# A nanobody against a Paenibacillaceae DUF1292 protein

The target is a DUF1292 domain-containing protein from Paenibacillaceae, and the binder is a 121-residue nanobody, numbered sequentially along its chain. All structures and binding effects described here are predicted by computation, and none comes from an experiment.

Target sequence: MNATILNAKMEHHADSGYVGQVQFTLESHKSTYEITFFSKKGRDWDYSLSFTKESGSEEELLAADALIEEDDELFDQLLDAVEAHMNK

Starting design: EVQLVESGGGTVQPGGSLRLSCEVSGTVGRIRKSGWDRQAPGKQRELVATINSKGNPDYADSVKGRFAISRDKDKNTVYLEMNNLKPEDTAVYYCDVQIVNRASKSVKTSWGQGTQVTVSS

Structure prediction before any mutation:
Amino acid sequence: MNATILNAKMEHHADSGYVGQVQFTLESHKSTYEITFFSKKGRDWDYSLSFTKESGSEEELLAADALIEEDDELFDQLLDAVEAHMNK
Amino acid sequence: EVQLVESGGGTVQPGGSLRLSCEVSGTVGRIRKSGWDRQAPGKQRELVATINSKGNPDYADSVKGRFAISRDKDKNTVYLEMNNLKPEDTAVYYCDVQIVNRASKSVKTSWGQGTQVTVSS
């Protein structure tokens, strides 16, 4: 499955490292999601999934979270999007 | 436990070629991105080449056109073909892999112990 990427950005702070964010939608989902990736040195990442500013369907969020865990193509699409902004 | 074993290093004359291999074993997650770094004596470690999740390579300017990174997903092996080697390419070469662990919602990079490449004039 591929996401529709609405926006991707990367911020770097000398003290706290990298914060990358991707806003995206999924086919058949009504909600708009944001995944946030965190890394001190740009090689190891922790991540979390949320809605964008507006609340969405909790059922859809649980399904999206499961897809990110199970769908390699989806996960890689999202992380690749932030990594593309890391070195300008 | 992830283990990375580099091989294929050695001593060659300037203009020579070497092929480095990195076999990855013991993973509990999925390898998505792989690469090679190098560190020459008295210098900082530098990125040499990466291959991303789609198989697209990227190279440091100093090696572009001379080095080629590739991988074999079936063997969990990453390769670096080094051509037209120069004395400034002398270094310990380290492979690395990003491993996705979805249960912990993390991506971690693991490193090998390195293989020596010496280009002697």

The starting design sits on an acidic surface. Its CDR3 runs along the target's W45–Y47 strand, pairing backbone to backbone through K105 and V107, while V100 and V107 touch target F75. From CDR1, R30, R32 and K33 form salt bridges along the target helix spanning D72 to E83. Binder D37 and D96 pair with R43 in a target loop. Each round modifies the current lead, the best design so far, and is compared with it.

## The strand edge and its surroundings

Round 1 makes the substitution K108→H in CDR3, where the lysine rests against target D44. Predicted affinity is essentially unchanged, and the starting design remains the lead. The histidine hydrogen-bonds to D44, but other links to the target's R43–D44 loop disappear, so gains and losses may cancel.

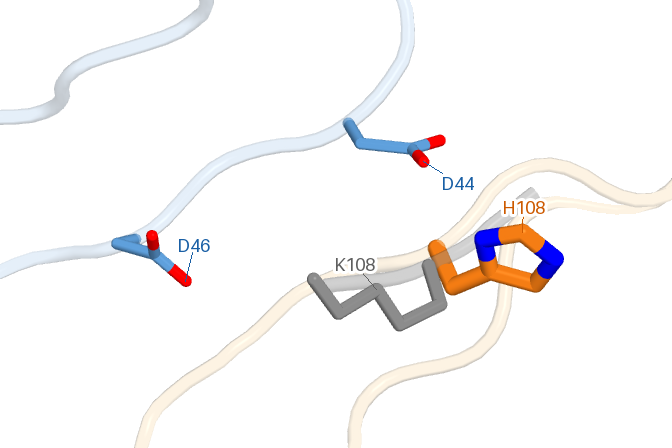
K108→H beside target D44 and D46, with the old side chain gray, the new one orange and target residues blue. In every panel, a dashed line is a polar contact in that particular model; the text counts only contacts that most of the models share.

Round 2 combines R30→A and V107→G. Binder R30 forms salt bridges with target D72 and D76, while V107 pairs with the backbone of target W45 and packs against W45 and F75. The variant underperforms badly in silico, with no reliable binding orientation. Lost side-chain contacts or glycine's flexibility could be responsible.

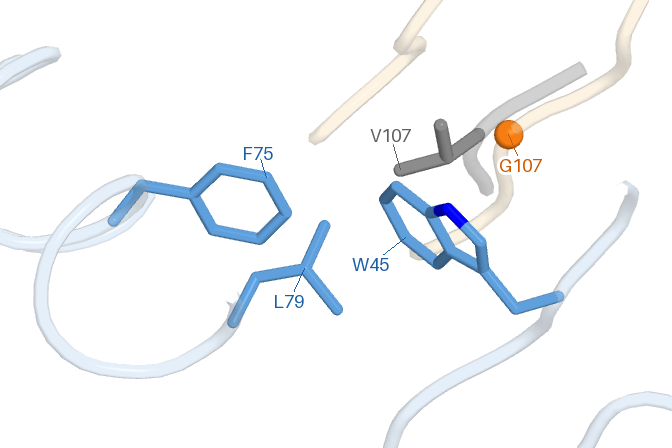
V107→G with target W45, F75 and L79.

Round 3 tries K105→R and K108→R. Binder K105 lies against target Y47 and pairs with D65, and K108 touches target D44. The pair is predicted to strengthen binding and becomes the current lead. R105 keeps the D65 salt bridge and also touches target E69. R108 adds a salt bridge to target D46 and a hydrogen bond to the W45 backbone. Arginine's reach and broad charged tip plausibly suit these acids, though either substitution could account for the gain.

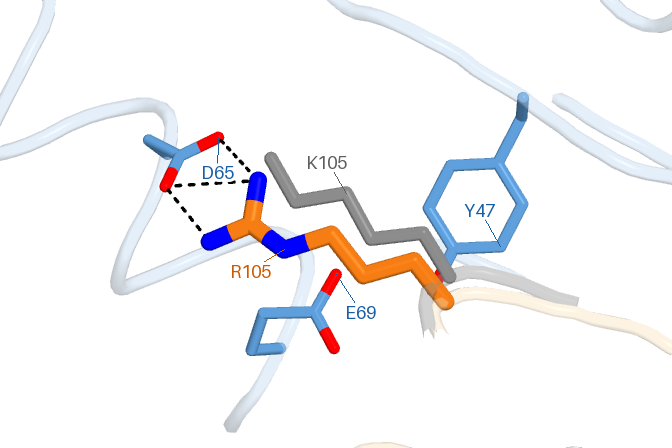
K105→R with target Y47, D65 and E69.

Round 4 introduces Q98→R in CDR3, replacing a glutamine that hydrogen-bonds to target E83 and the backbone of target R43. Predicted affinity increases, and R98 is carried forward. The arginine forms a salt bridge with E83 and packs against R43. That pairing apparently outweighs both the nearness of two positive charges and the loss of binder T109's hydrogen bond to the R43 backbone.

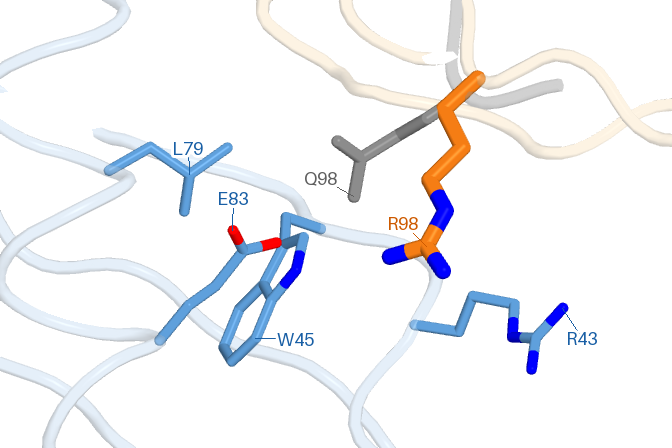
Q98→R among target R43, W45, L79 and E83.

## The acidic helices and the neighboring strand

Round 5 pairs R32→Y with R105→Y. Binder R32 touches target L79 and forms salt bridges with D76, D80 and E83. In the current lead, R105 pairs with the backbone of target Y47 and with the charges of D65 and E69. The variant performs about as well in silico, so the lead stays. Y32 lies along the helix and hydrogen-bonds to D80 and E83, while Y105 keeps the backbone pairing and hydrogen-bonds to D65. Packing and neutral hydrogen bonds seem able to stand in for the salt bridges.

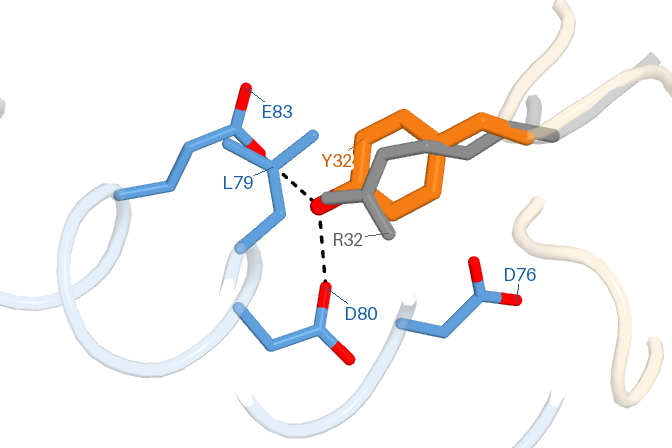
R32→Y with target D76, L79, D80 and E83.

Round 6 applies R105→A and R108→K. Binder R105 reaches target Y47, D65 and E69, and R108 engages target D44, W45 and D46. This design is a poorer predicted binder. A105 still contacts Y47 but reaches neither acid. K108 keeps the D46 salt bridge without the hydrogen bond to the W45 backbone. Either loss could contribute.

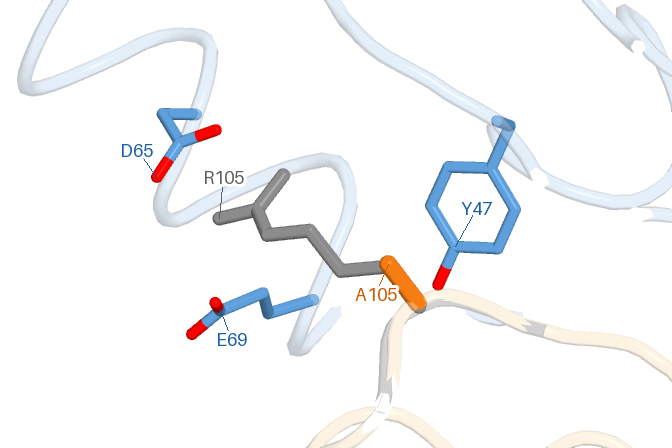
R105→A with target Y47, D65 and E69.

Round 7 makes R30→Y and R32→Y, replacing the CDR1 arginines that pair with target D72 and D76, and with D76, D80 and E83, respectively. Together they are predicted to boost binding, and both enter the lead. Y30 packs against D72 and D76 and hydrogen-bonds to D76, while Y32 sits as it did in round 5. The rings probably cover the helix well while their hydroxyls satisfy its carboxylates.

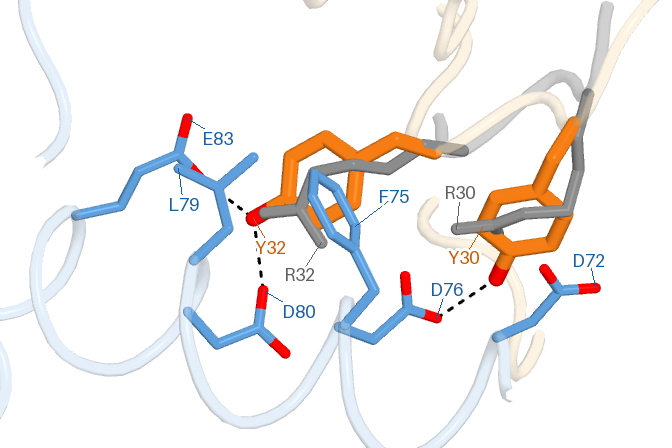
R30→Y and R32→Y along target D72, F75, D76, L79, D80 and E83.

Round 8 tests R105→I and S106→H. Binder R105 contacts target Y47, D65 and E69, whereas S106 only grazes the W45–Y47 strand. Predicted affinity decreases sharply, and the model cannot place the binder with confidence. A branched side chain next to a bulkier one may disturb the strand pairing, but there are no dependable contacts to confirm this.

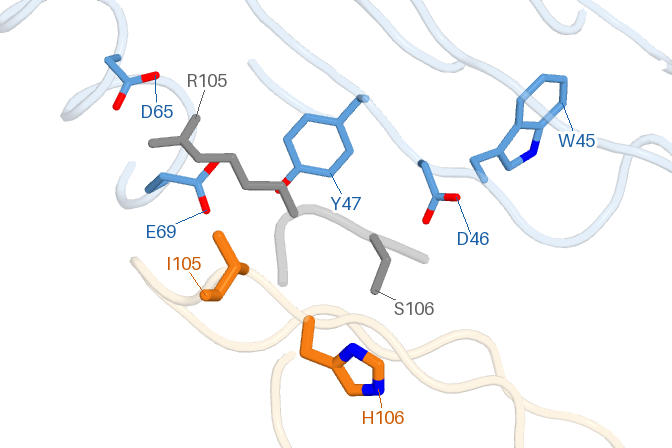
R105→I and S106→H laid onto the earlier design's pose, near target W45, D46, Y47, D65 and E69.

Round 9 is the reversal Y32→R, removing the ring that lies over target D76, L79, D80 and E83. Predicted binding holds level, and the lead keeps Y32. The arginine regains its salt bridges, while binder R98 loses its own to E83. Since the two residues are about equivalent at position 32, the gain in round 7 probably comes mainly from Y30.

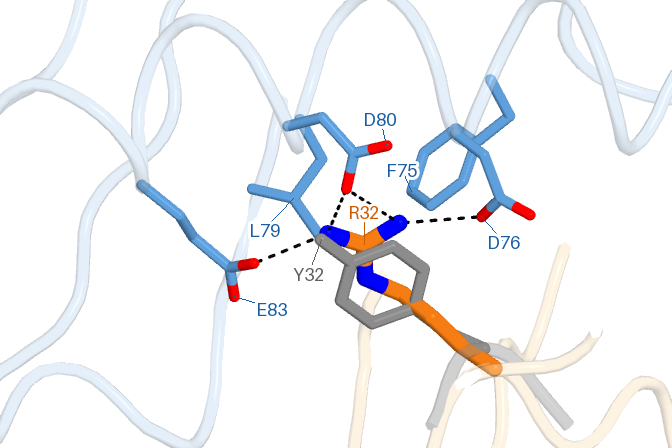
Y32→R with target F75, D76, L79, D80 and E83.

## CDR3 and the supporting loops

Round 10 brings in R105→W and V107→W. Binder R105 lies by target Y47, D65 and E69, and V107 nestles against target W45 and F75. The result is a far poorer predicted binder with no trustworthy pose. Tyrosine was accommodated at 105, so crowding at 107 is a reasonable suspicion, although neither tryptophan is tested alone.

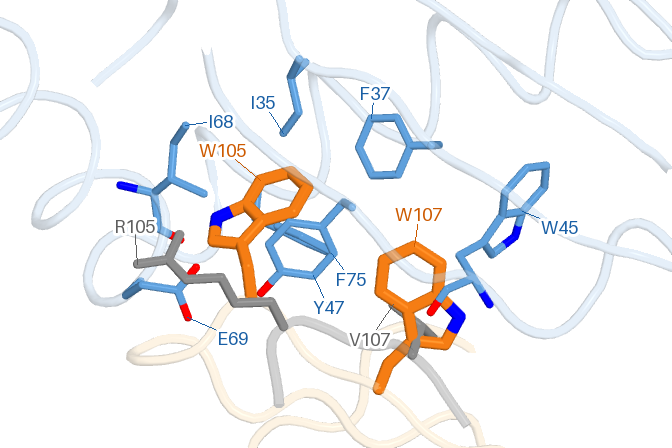
R105→W and V107→W laid onto the earlier design's pose, among target I35, F37, W45, Y47, I68, E69 and F75.

Round 11 combines S53→G in CDR2 with R108→K. The serine hydrogen-bonds to target D76, and the arginine contacts target D44, W45 and D46. The changes are predicted to weaken binding. G53 makes no lasting contact, and K108 retains only its packing against D44. Lysine at 108 also featured in round 6, which hints that arginine is preferable without isolating its effect.

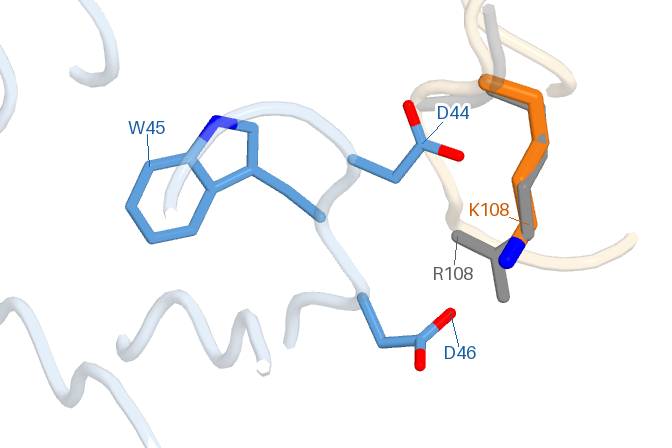
R108→K with target D44, W45 and D46.

Round 12 makes Y32→D and R105→F. Binder Y32 covers the target helix from D76 to E83, and R105 contacts target Y47, D65 and E69. Predicted affinity decreases steeply, and no convincing complex emerges. An aspartate facing target D76, D80 and E83 would likely be repelled, though the phenylalanine may share responsibility.

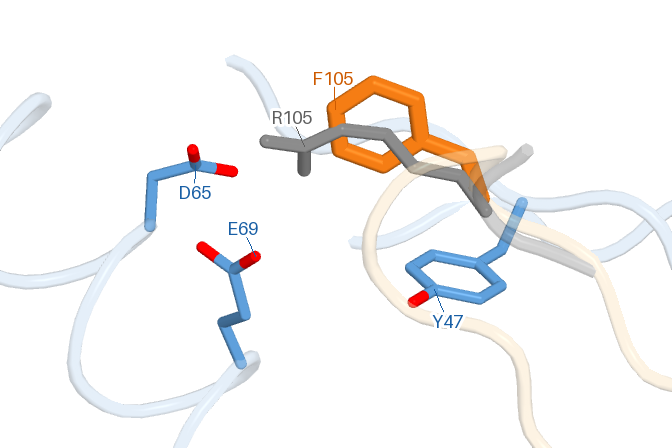
R105→F with target Y47, D65 and E69.

Round 13 tries V107→I and R108→H. The valine packs against target W45 and F75, and the arginine links target D46 with the W45 backbone. In silico, the variant underperforms by a wide margin. I107 keeps its backbone pairing and additionally touches target F37, Y47 and L79, while H108 contacts only D44. Binder D37 and D96 lose their salt bridges to target R43. The larger isoleucine may displace the strand, or the lost arginine contacts may matter. Either way, extra packing does not guarantee a better design.

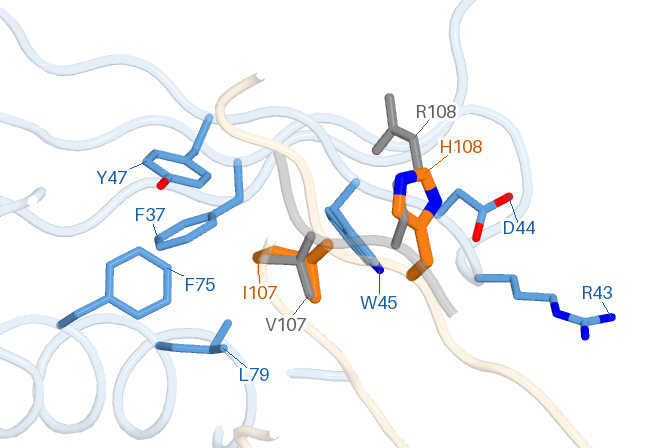
V107→I and R108→H with target F37, R43, D44, W45, Y47, F75 and L79.

Round 14 pairs S53→K with R105→P, replacing the serine bonded to target D76 and the arginine beside target Y47, D65 and E69. This is predicted to diminish binding greatly. The binder shifts: P105 has no stable contact, K53 only brushes target D72 and D76, and binder Y32 leaves D76 and D80 for target W45. The two substitutions together seem incompatible with the original fit.

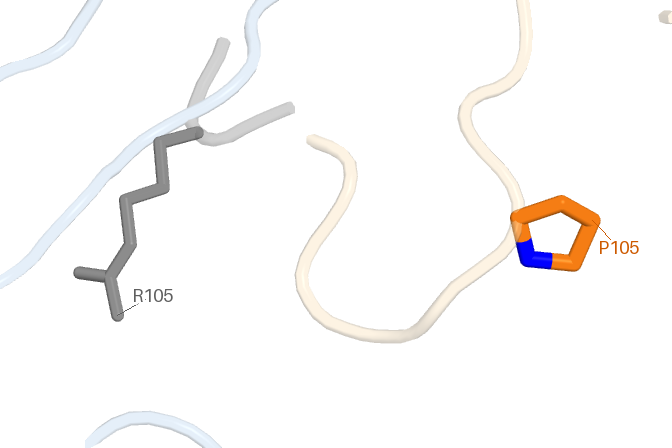
R105→P with the old binder laid onto the new pose, where no target residue is close enough to be drawn.

Round 15 tests R105→S alone, at the residue that pairs with the backbone of target Y47 and with the charges of D65 and E69. Predicted affinity barely moves, and the lead keeps R105. Serine preserves the backbone pairing and Y47 packing while giving up the salt bridges. These therefore look dispensable, which casts more suspicion on K108 in round 6.

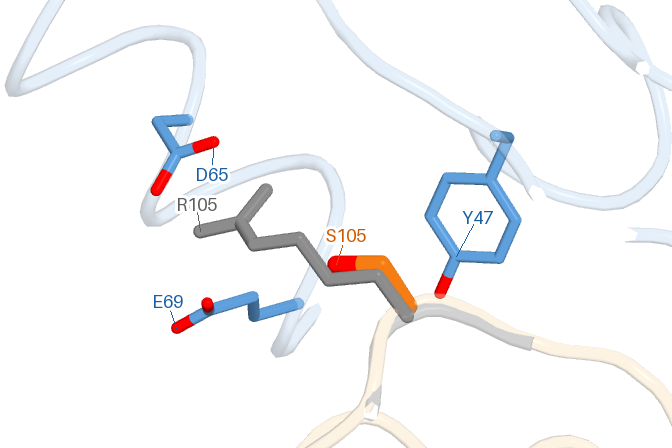
R105→S with target Y47, D65 and E69.

Round 16 makes R105→P alone, replacing the same arginine next to target Y47, D65 and E69. The variant is a poorer predicted binder, though less so than in round 14. Proline shows the same contacts as serine, so contacts do not explain the difference. Its rigid ring and missing backbone NH may suit a paired strand poorly.

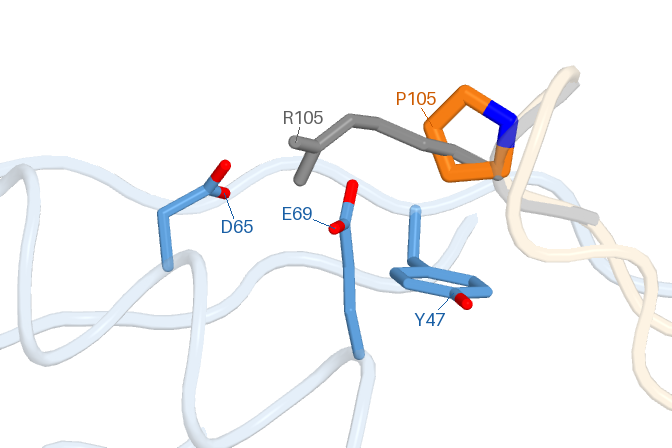
R105→P with target Y47, D65 and E69.

## The helical face around target D76 and F75

Round 17 substitutes Y32→H, where the tyrosine packs along the target helix and hydrogen-bonds to D80 and E83. The variant matches the current lead in silico and is not adopted. H32 hydrogen-bonds to target D76 and E83 and touches L79, while binder N52 picks up a hydrogen bond to D80. The site appears to accept varied side chains that donate hydrogen bonds.

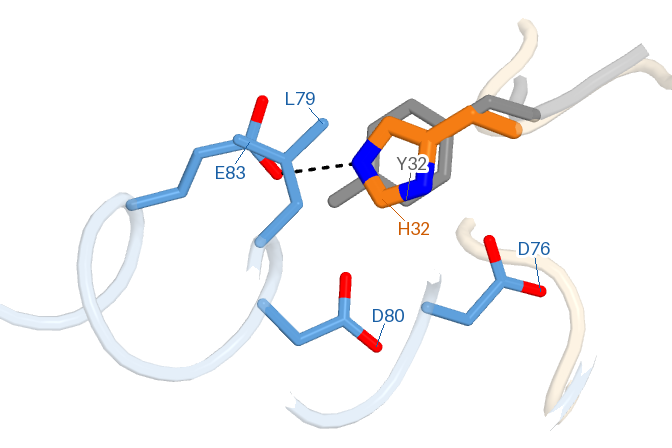
Y32→H with target D76, L79, D80 and E83.

Round 18 combines S53→Y and R102→K. Binder S53 hydrogen-bonds to target D76, while R102 bonds to the backbone of target I68 and E69 and pairs with D72. The combination is predicted to weaken binding substantially. K102 retains the arginine's contacts and adds target F75, whereas Y53 packs on D76 without a hydrogen bond. Binder D37 and D96 again lose target R43. A bulky residue at 53 may tilt the binder, but the lysine cannot be cleared.

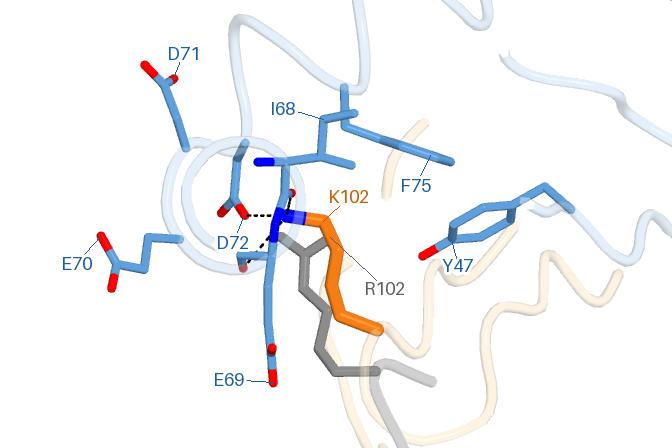
R102→K with target Y47, I68, E69, E70, D71, D72 and F75.

Round 19 makes V100→A and A103→V in CDR3. V100 packs against target F75, and A103 has no persistent target contact. The variant outperforms the current lead in silico and replaces it. A100 still touches F75, and V103 only skims target E69. Binder Y30, Y32 and R102 now also reach F75, suggesting that the smaller residue at 100 lets its neighbors close in, although V103 may contribute.

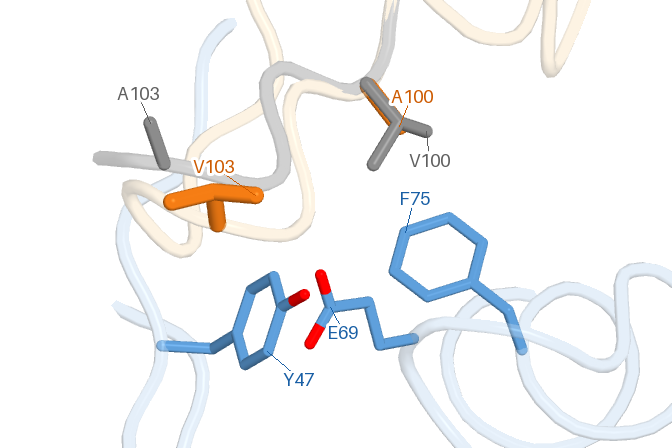
V100→A and A103→V with target Y47, E69 and F75.

## What this target wants from a binder

The round 19 design is the best overall, a far better predicted binder than the start, with a confidently modelled interface. It carries R30→Y, R32→Y, Q98→R, V100→A, A103→V, K105→R and K108→R.

Final design: EVQLVESGGGTVQPGGSLRLSCEVSGTVGYIYKSGWDRQAPGKQRELVATINSKGNPDYADSVKGRFAISRDKDKNTVYLEMNNLKPEDTAVYYCDVRIANRVSRSVRTSWGQGTQVTVSS

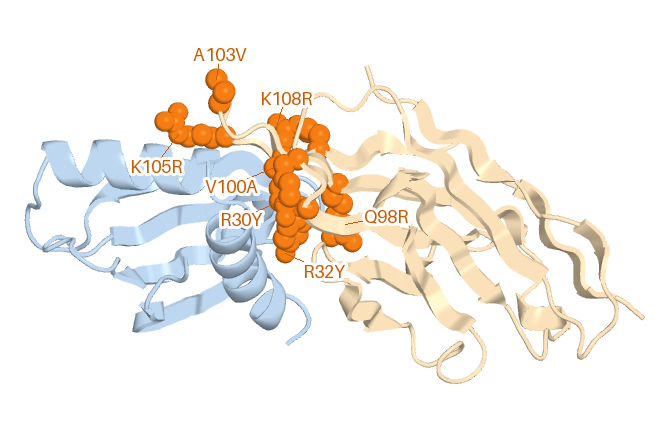
The whole final complex, with the target pale blue, the binder pale orange and side chains that differ from the start as orange spheres.

The predictions favor a CDR3 strand paired with target W45 and Y47. Valine suits binder position 107: glycine, isoleucine and tryptophan all fare badly, though always alongside another substitution. Position 105 seems to need a suitable backbone more than a charge, accepting arginine, serine and apparently tyrosine, while proline is disfavored.

On the target helix, the predictions favor tyrosine at binder position 30 and a hydrogen-bond donor such as tyrosine, arginine or histidine at 32. Alanine at 100, together with valine at 103, accompanies fuller packing around target F75.

Charge appears most useful at particular sites: binder R98 toward target E83, R108 toward D46, and probably R102 toward D72. The best design also keeps binder D37 and D96 paired with target R43, and the small S53 bonded to target D76. On the evidence of paired substitutions, the predictions argue against an acid at binder position 32, bulk at 53 or 107, and shortening the arginine at 108.